Variants of a minibinder against a Paramecium ricin B lectin domain-containing protein

The target is a ricin B lectin domain-containing protein from Paramecium, possibly a single domain of it.

Target sequence: MELGSTPVLISFRPVAAPTRYLAACTNKSRALKDDFDVRCVQEKSNDTYFIIQQVKEKVYVIKSAAKPNHYLFCSNDETRKHEEDFDVRTHQFEEARNNWIIESLGWSVFTIRSETNPNHFLFVATDKSNNLDKDFDVRTQNKENQNNHWYIVSNPTYTTPYPLKHETLIVTFNPAHLPQHSLTIGDTHQSFTDDFSVNVQQNNNQHSKFILDRVTGDAFAIRSFQYPSFYLYVDNKKELNKFHDYDVRFHPVKDLRNIWLIEQTESNHWTIRSLTNPNQYLFAVQDEPKNNSSFPIRAHPFQEDRNQWIIDGLLQY

Starting binder: DREARKRELLEQMQEVLQQHQDAEDENEKRNGNAHKYDAETVARFDELWDEMQELFFIYFALQ

Co-folded model of the target and the binder:
Amino acid sequence: MELGSTPVLISFRPVAAPTRYLAACTNKSRALKDDFDVRCVQEKSNDTYFIIQQVKEKVYVIKSAAKPNHYLFCSNDETRKHEEDFDVRTHQFEEARNNWIIESLGWSVFTIRSETNPNHFLFVATDKSNNLDKDFDVRTQNKENQNNHWYIVSNPTYTTPYPLKHETLIVTFNPAHLPQHSLTIGDTHQSFTDDFSVNVQQNNNQHSKFILDRVTGDAFAIRSFQYPSFYLYVDNKKELNKFHDYDVRFHPVKDLRNIWLIEQTESNHWTIRSLTNPNQYLFAVQDEPKNNSSFPIRAHPFQEDRNQWIIDGLLQY
Amino acid sequence: DREARKRELLEQMQEVLQQHQDAEDENEKRNGNAHKYDAETVARFDELWDEMQELFFIYFALQ
């Protein structure tokens, strides 16, 4: 299995306040050491994006994407008003207080606790904020409850109870060797009647538009714009010929076969390969159809000119 | 070290893919049809999706 290296920006949303975002507030610095306050805010901004890096098993550092030399850290020196709570800020120093234990509770829900004080969980104070107008305080506390459960999601579509809003990327796909033809969802498949067929055609309509849902990194699900509950997948049980071509269709089932690795090969060219059938690349079959208006779509196990794609967005990032 | 952890994660992802293939095969055995999925199979696919998403998240965090 080979995966790309596309950088991933992430957001943290508290389960207790799922319309809010963890933020490193870079427009307000503290007087000493240029630390930034950390809060849960109502609106996405550059301050609500983070980069996490694993330093050892289950242990991560969490960096501001807006200021990547800043690390989220647990300040166990500030326990004045809440003897069991510790303050959380960002700072520019590499040190042990930057280390967080991140553990899954399932369904994209996580706990985030200080490695240097491992009974302390990152939490949002939703009950009585010092600033009731928009933002909640973020601290650590020595108990586990719903206020210290977090969604950590980069490109969710339907796998979380409280999906983050994400920008919908609507695209067309054109084979580089057939630039007048667009990937198009076809009619209900004659043999697999829960599925739609797929081909490339010389038209450009609602059936040639697709929703590109980023799972993470270079991994995407590809949904029909016309039928948005249907996902492109390789039928790994339907080998079509001696050359190991596999049938490709749209189906309404959420499973791992819906995941494609979309990787750049040249400035305007991409490959689209199946996660579950490694090295199976989406391609348009350039055999002689009688009218040359459409060509079949398959997946096959090698990289060549026919599996290069041009991907154009109808809506910009 | 970081490269060794990435290799371990790729191995774990390969195990999840194998479990998906096993679930497809068990569905075919139970139902005599490789292209219709019972409720047990759909639930298993959903579990494997969540596990793979977590592994992807960790893998790309090591960048």

All structures and binding effects described here come from computation, not measurement.

1. Problem. His20, in the binder's first helix, rests against target Asp255, Leu256 and Arg257. What does p.His20Phe do? Solution. The mutation is predicted to diminish binding, and the starting design remains the current lead. The variant cannot be placed reliably on the target, so its contacts are unknown. A polar imidazole may suit these partly charged surroundings better than a phenyl ring.

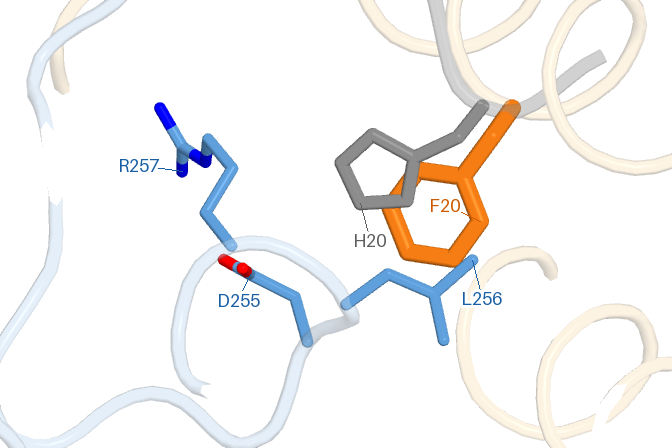
Binder p.His20Phe laid onto the earlier pose, with the old side chain gray, the new one orange, and target Asp255, Leu256 and Arg257 blue. Here and below, any dashes link polar atoms that lie close in one sampled model; only those that persist from model to model count as bonds in the text.

2. Problem. Farther along that helix, binder Glu28 forms a salt bridge with target Lys237. How does p.Glu28Trp fare? Solution. It is disfavored by the calculation and is dropped. No dependable model of the complex emerges, but a neutral indole cannot form a salt bridge, which plausibly accounts for the loss.

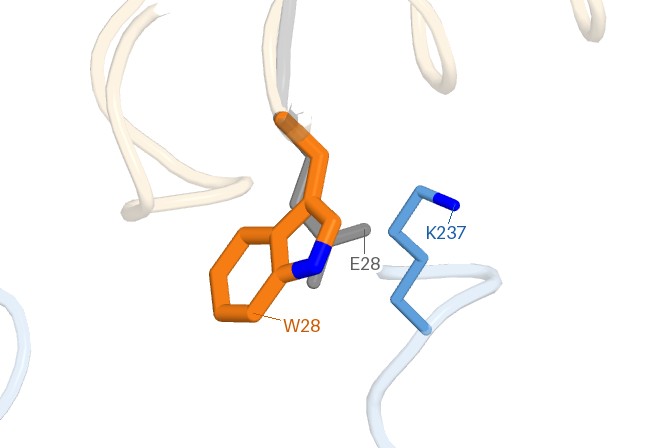
Binder p.Glu28Trp laid onto the earlier pose, beside target Lys237.

3. Problem. Binder Gln14, in the first helix, only grazes target Met1. Tyr37, in the binder's loop, lies against target Val253 and hydrogen-bonds to target Arg257. What follows from combining p.Gln14Met and p.Tyr37Trp? Solution. Predicted binding is reduced, and neither mutation is kept. The new arrangement is uncertain. Removing the tyrosine hydroxyl may break the hydrogen bond, though either mutation could be responsible.

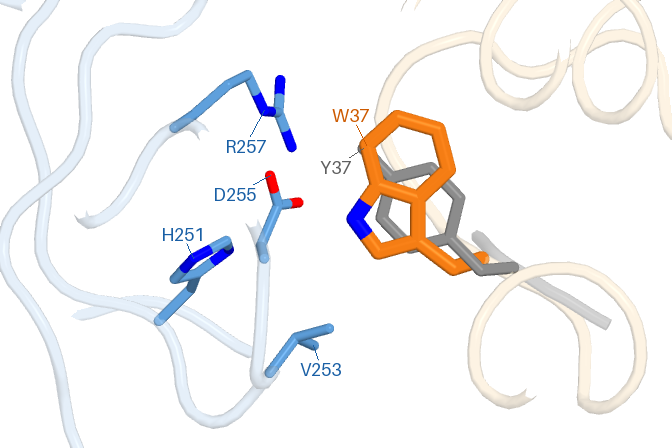
Binder p.Tyr37Trp with target His251, Val253, Asp255 and Arg257.

4. Problem. Val16, in the binder's first helix, makes only glancing contact with target Leu256. How does p.Val16Ile compare? Solution. Predicted binding is essentially unchanged, so the current lead keeps valine. Isoleucine also just brushes the target leucine, suggesting that its extra carbon buries little additional surface.

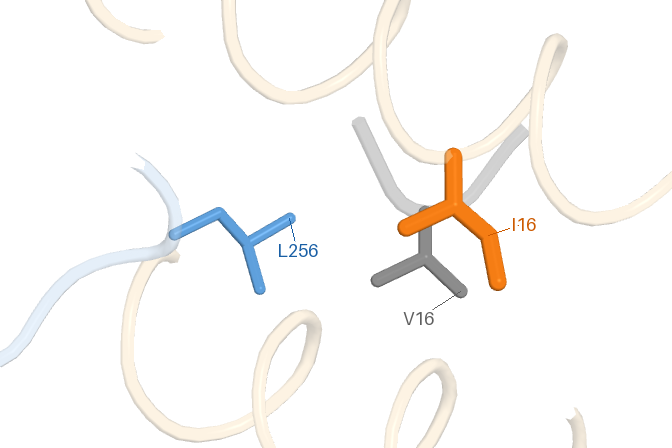
Binder p.Val16Ile beside target Leu256.

5. Problem. Phe56, in the binder's second helix, contacts target Leu3, Thr216, Ala219, Ile259 and Leu275. What is the effect of p.Phe56Leu? Solution. The mutation is predicted to boost binding greatly, and this variant becomes the current lead. Leu56 rests only on target Leu275, and the binder shifts. Binder Trp49 now reaches target Val215, binder Gln53 hydrogen-bonds to that valine's backbone, and binder Phe60 gains contact with target Asp218. The smaller side chain probably lets the helix settle in a way the rigid ring prevents, so a residue's own contacts can be a poor guide to its worth.

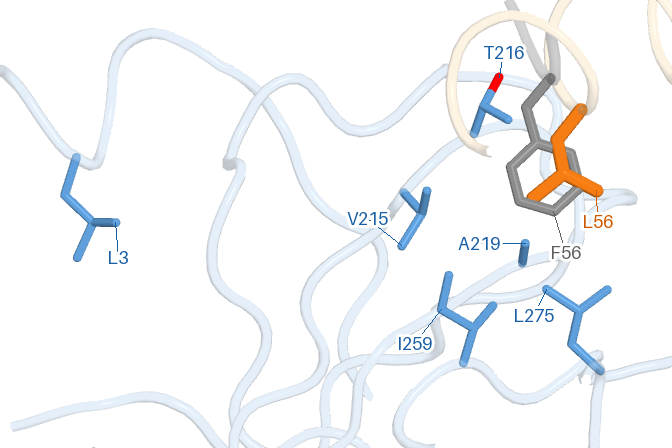
Binder p.Phe56Leu among target Leu3, Val215, Thr216, Ala219, Ile259 and Leu275.

6. Problem. Trp49, in the binder's second helix, lies against target Val215, Lys254, Asp255, Leu256 and Ile259. What happens with p.Trp49Glu? Solution. The variant is predicted to bind far worse and is set aside. Its placement is unresolved. Glutamate likely forfeits the indole's broad nonpolar contact while bringing a negative charge near target Asp255.

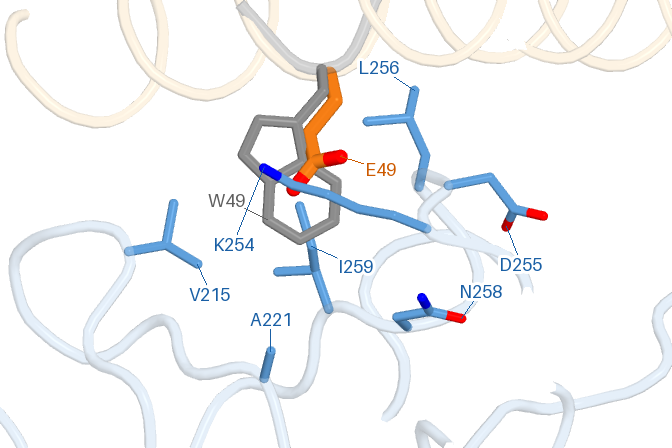
Binder p.Trp49Glu laid onto the earlier pose, with target residues including Val215, Lys254, Asp255, Leu256 and Ile259.

7. Problem. Binder Glu24, in the first helix, lies along target Arg257 and forms a salt bridge with it. Binder Phe45, in the second, touches target Val253 and Asp255. How do p.Glu24Asp and p.Phe45Ser fare together? Solution. The pair is predicted to be damaging, and the current lead stands. Asp24 forms salt bridges with target Lys237 and Arg257, while Ser45 hydrogen-bonds to the backbone of target Lys254. These polar contacts may not repay the lost aromatic packing, although neither mutation is tested alone.

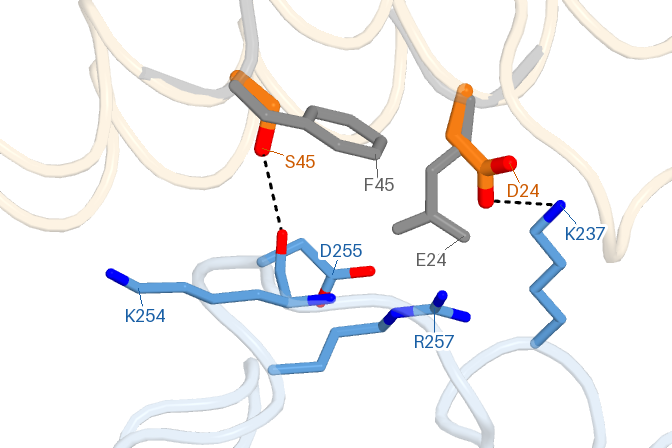
Binder p.Glu24Asp and p.Phe45Ser with target Lys237, Lys254, Asp255 and Arg257, the old binder laid onto the new pose.

8. Problem. Near the end of the second helix, binder Phe60 covers target Thr216, Gly217 and Asp218. What does p.Phe60Tyr do? Solution. Predicted binding is improved, and the mutation joins p.Phe56Leu in the current lead. Tyr60 covers the same residues, while binder Gln53 loses its hydrogen bond to the target Val215 backbone. The contacts do not explain the gain, though a ring with a hydroxyl may suit this polar loop.

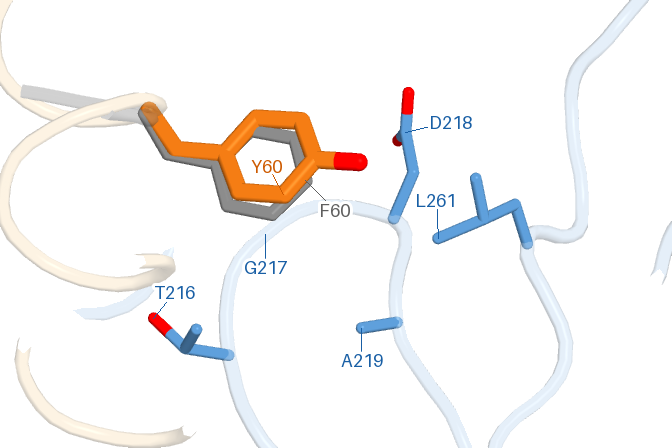
Binder p.Phe60Tyr with target Thr216, Gly217, Asp218, Ala219 and Leu261, the old binder laid onto the new pose.

9. Problem. Binder Trp49 still meets target Val215, Lys254, Asp255, Leu256 and Ile259, whereas its helix neighbor Asp50 has no lasting contact with the target. What results from p.Trp49Asp with p.Asp50Phe? Solution. The calculation strongly disfavors the variant, which is discarded. No trustworthy geometry is available. The mutations are not separated here, but the resemblance to p.Trp49Glu suggests that trading the indole for an acid is again costly.

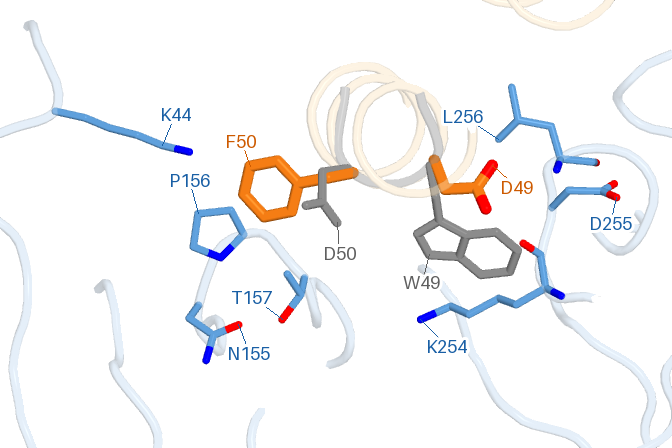
Binder p.Trp49Asp and p.Asp50Phe laid onto the earlier pose, with target residues including Pro156, Lys254, Asp255 and Leu256.

10. Problem. In the binder's second helix, Gln53 touches target Val215 and Ile58 scarcely reaches target Arg13. What is expected of p.Gln53Glu with p.Ile58Gln? Solution. Together they are predicted to be advantageous, and both enter the current lead. The binder repositions, with Glu53 still against target Val215 and Gln58 making no consistent target contact. A polar residue may be more comfortable at an apparently exposed position 58, but the contacts give no clear cause, and neither mutation can be credited alone.

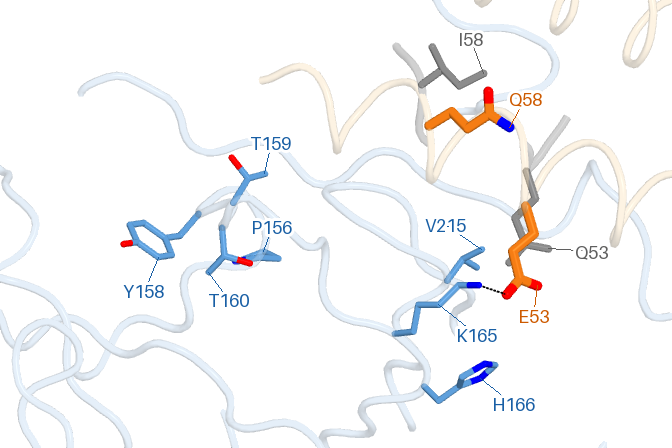
Binder p.Gln53Glu and p.Ile58Gln with target residues including Tyr158, Lys165, His166 and Val215.

11. Problem. Met52, in the binder's second helix, sits against target Leu256 and Leu275. How does p.Met52Asp compare? Solution. Predicted binding is sharply reduced, so methionine stays. The calculation settles on no convincing complex. A short, charged side chain would probably lose the hydrophobic contact and be costly to strip of water beside these leucines.

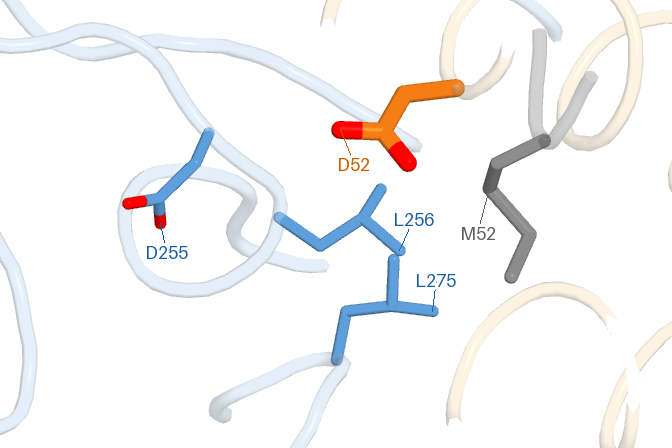
Binder p.Met52Asp with target Asp255, Leu256 and Leu275.

12. Problem. Binder His20 contacts target Asp255, Leu256 and Arg257, and binder Glu53 contacts target Val215. What happens when p.His20Ser accompanies the reversion p.Glu53Gln? Solution. This variant is predicted to bind worse and is not carried forward. Ser20 retains only target Leu256, while Gln53 touches target Val215 and hydrogen-bonds to its backbone. Elsewhere, binder Leu17 gains contact with target Leu256, and binder Glu28 loses its salt bridge to target Lys237. Serine may be too small to replace histidine, but the reversion could also contribute.

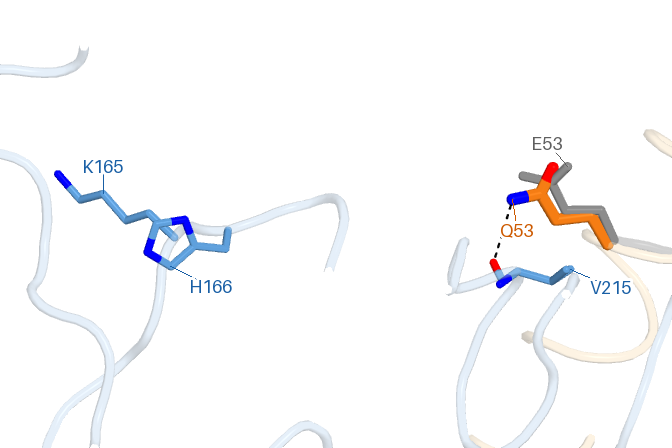
Binder p.Glu53Gln with target Lys165, His166 and Val215.

13. Problem. Binder Tyr60 lies across target Thr216, Gly217 and Asp218. What is the effect of p.Tyr60Asp? Solution. The mutation is predicted to diminish binding, and tyrosine is retained. Asp60 touches and hydrogen-bonds to target Thr216 but no longer covers the other residues. That bond seems a poor substitute for the flat surface of either aromatic ring, and target Asp218 may repel the new charge.

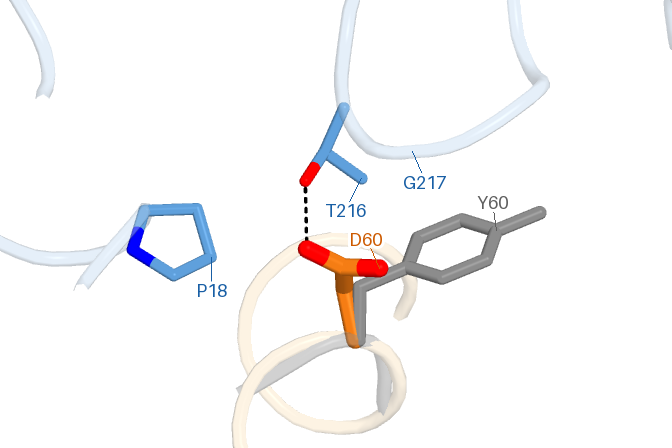
Binder p.Tyr60Asp with target Pro18, Thr216 and Gly217, the old binder laid onto the new pose.

14. Problem. Phe57, in the binder's second helix, only skims target Thr216. How does p.Phe57Tyr fare? Solution. It is predicted to be tolerated, with no clear change, and the current lead keeps phenylalanine. Tyr57 makes the same marginal contact, so its hydroxyl apparently finds no useful partner.

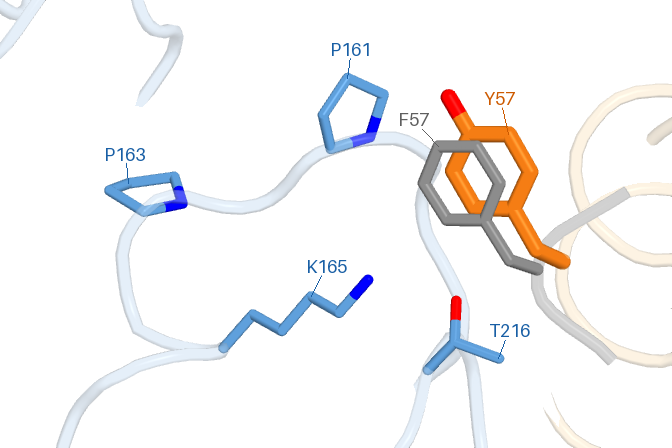
Binder p.Phe57Tyr with target Pro161, Pro163, Lys165 and Thr216.

The best design overall is variant 10, which carries p.Gln53Glu, p.Phe56Leu, p.Ile58Gln and p.Phe60Tyr. It is predicted to bind far better than the starting design, and its interface is modelled with confidence.

Final binder: DREARKRELLEQMQEVLQQHQDAEDENEKRNGNAHKYDAETVARFDELWDEMEELLFQYYALQ

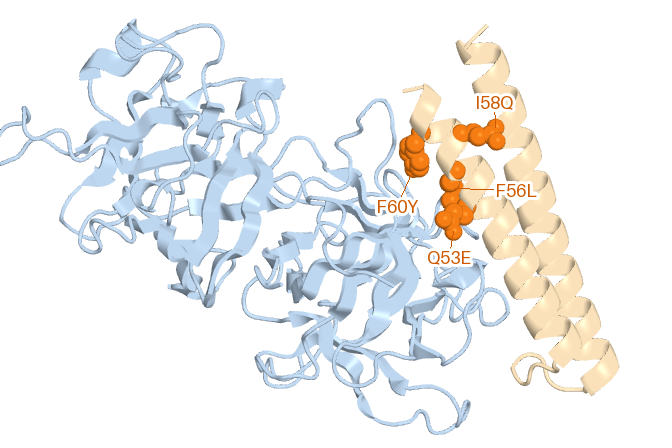
The final complex, with the target pale blue, the binder pale orange and the side chains that differ from the start as orange spheres.

Against this target, the predictions favor hydrophobic side chains on the binder's second helix: Trp49 against target Leu256 and Ile259, Met52 against target Leu256 and Leu275, and Leu56 against target Leu275. Fit appears to matter more than bulk, since leucine far outranks phenylalanine at binder position 56. Binder position 60 favors an aromatic ring, preferably tyrosine, over the target loop from Thr216 to Asp218. Binder Glu53 and Gln58 are supported only as a pair.

Around this center, the favored design keeps binder His20 against target Asp255 to Arg257, and binder Glu24, Asp25 and Glu28 facing the positive charges of target Arg257 and Lys237. Binder Tyr37 and Phe45 cover target Val253, though neither is varied alone. The predictions argue against acids at binder positions 49, 52 and 60, phenylalanine at 20 and tryptophan at 28. They also suggest caution in giving up aromatic packing for a new hydrogen bond.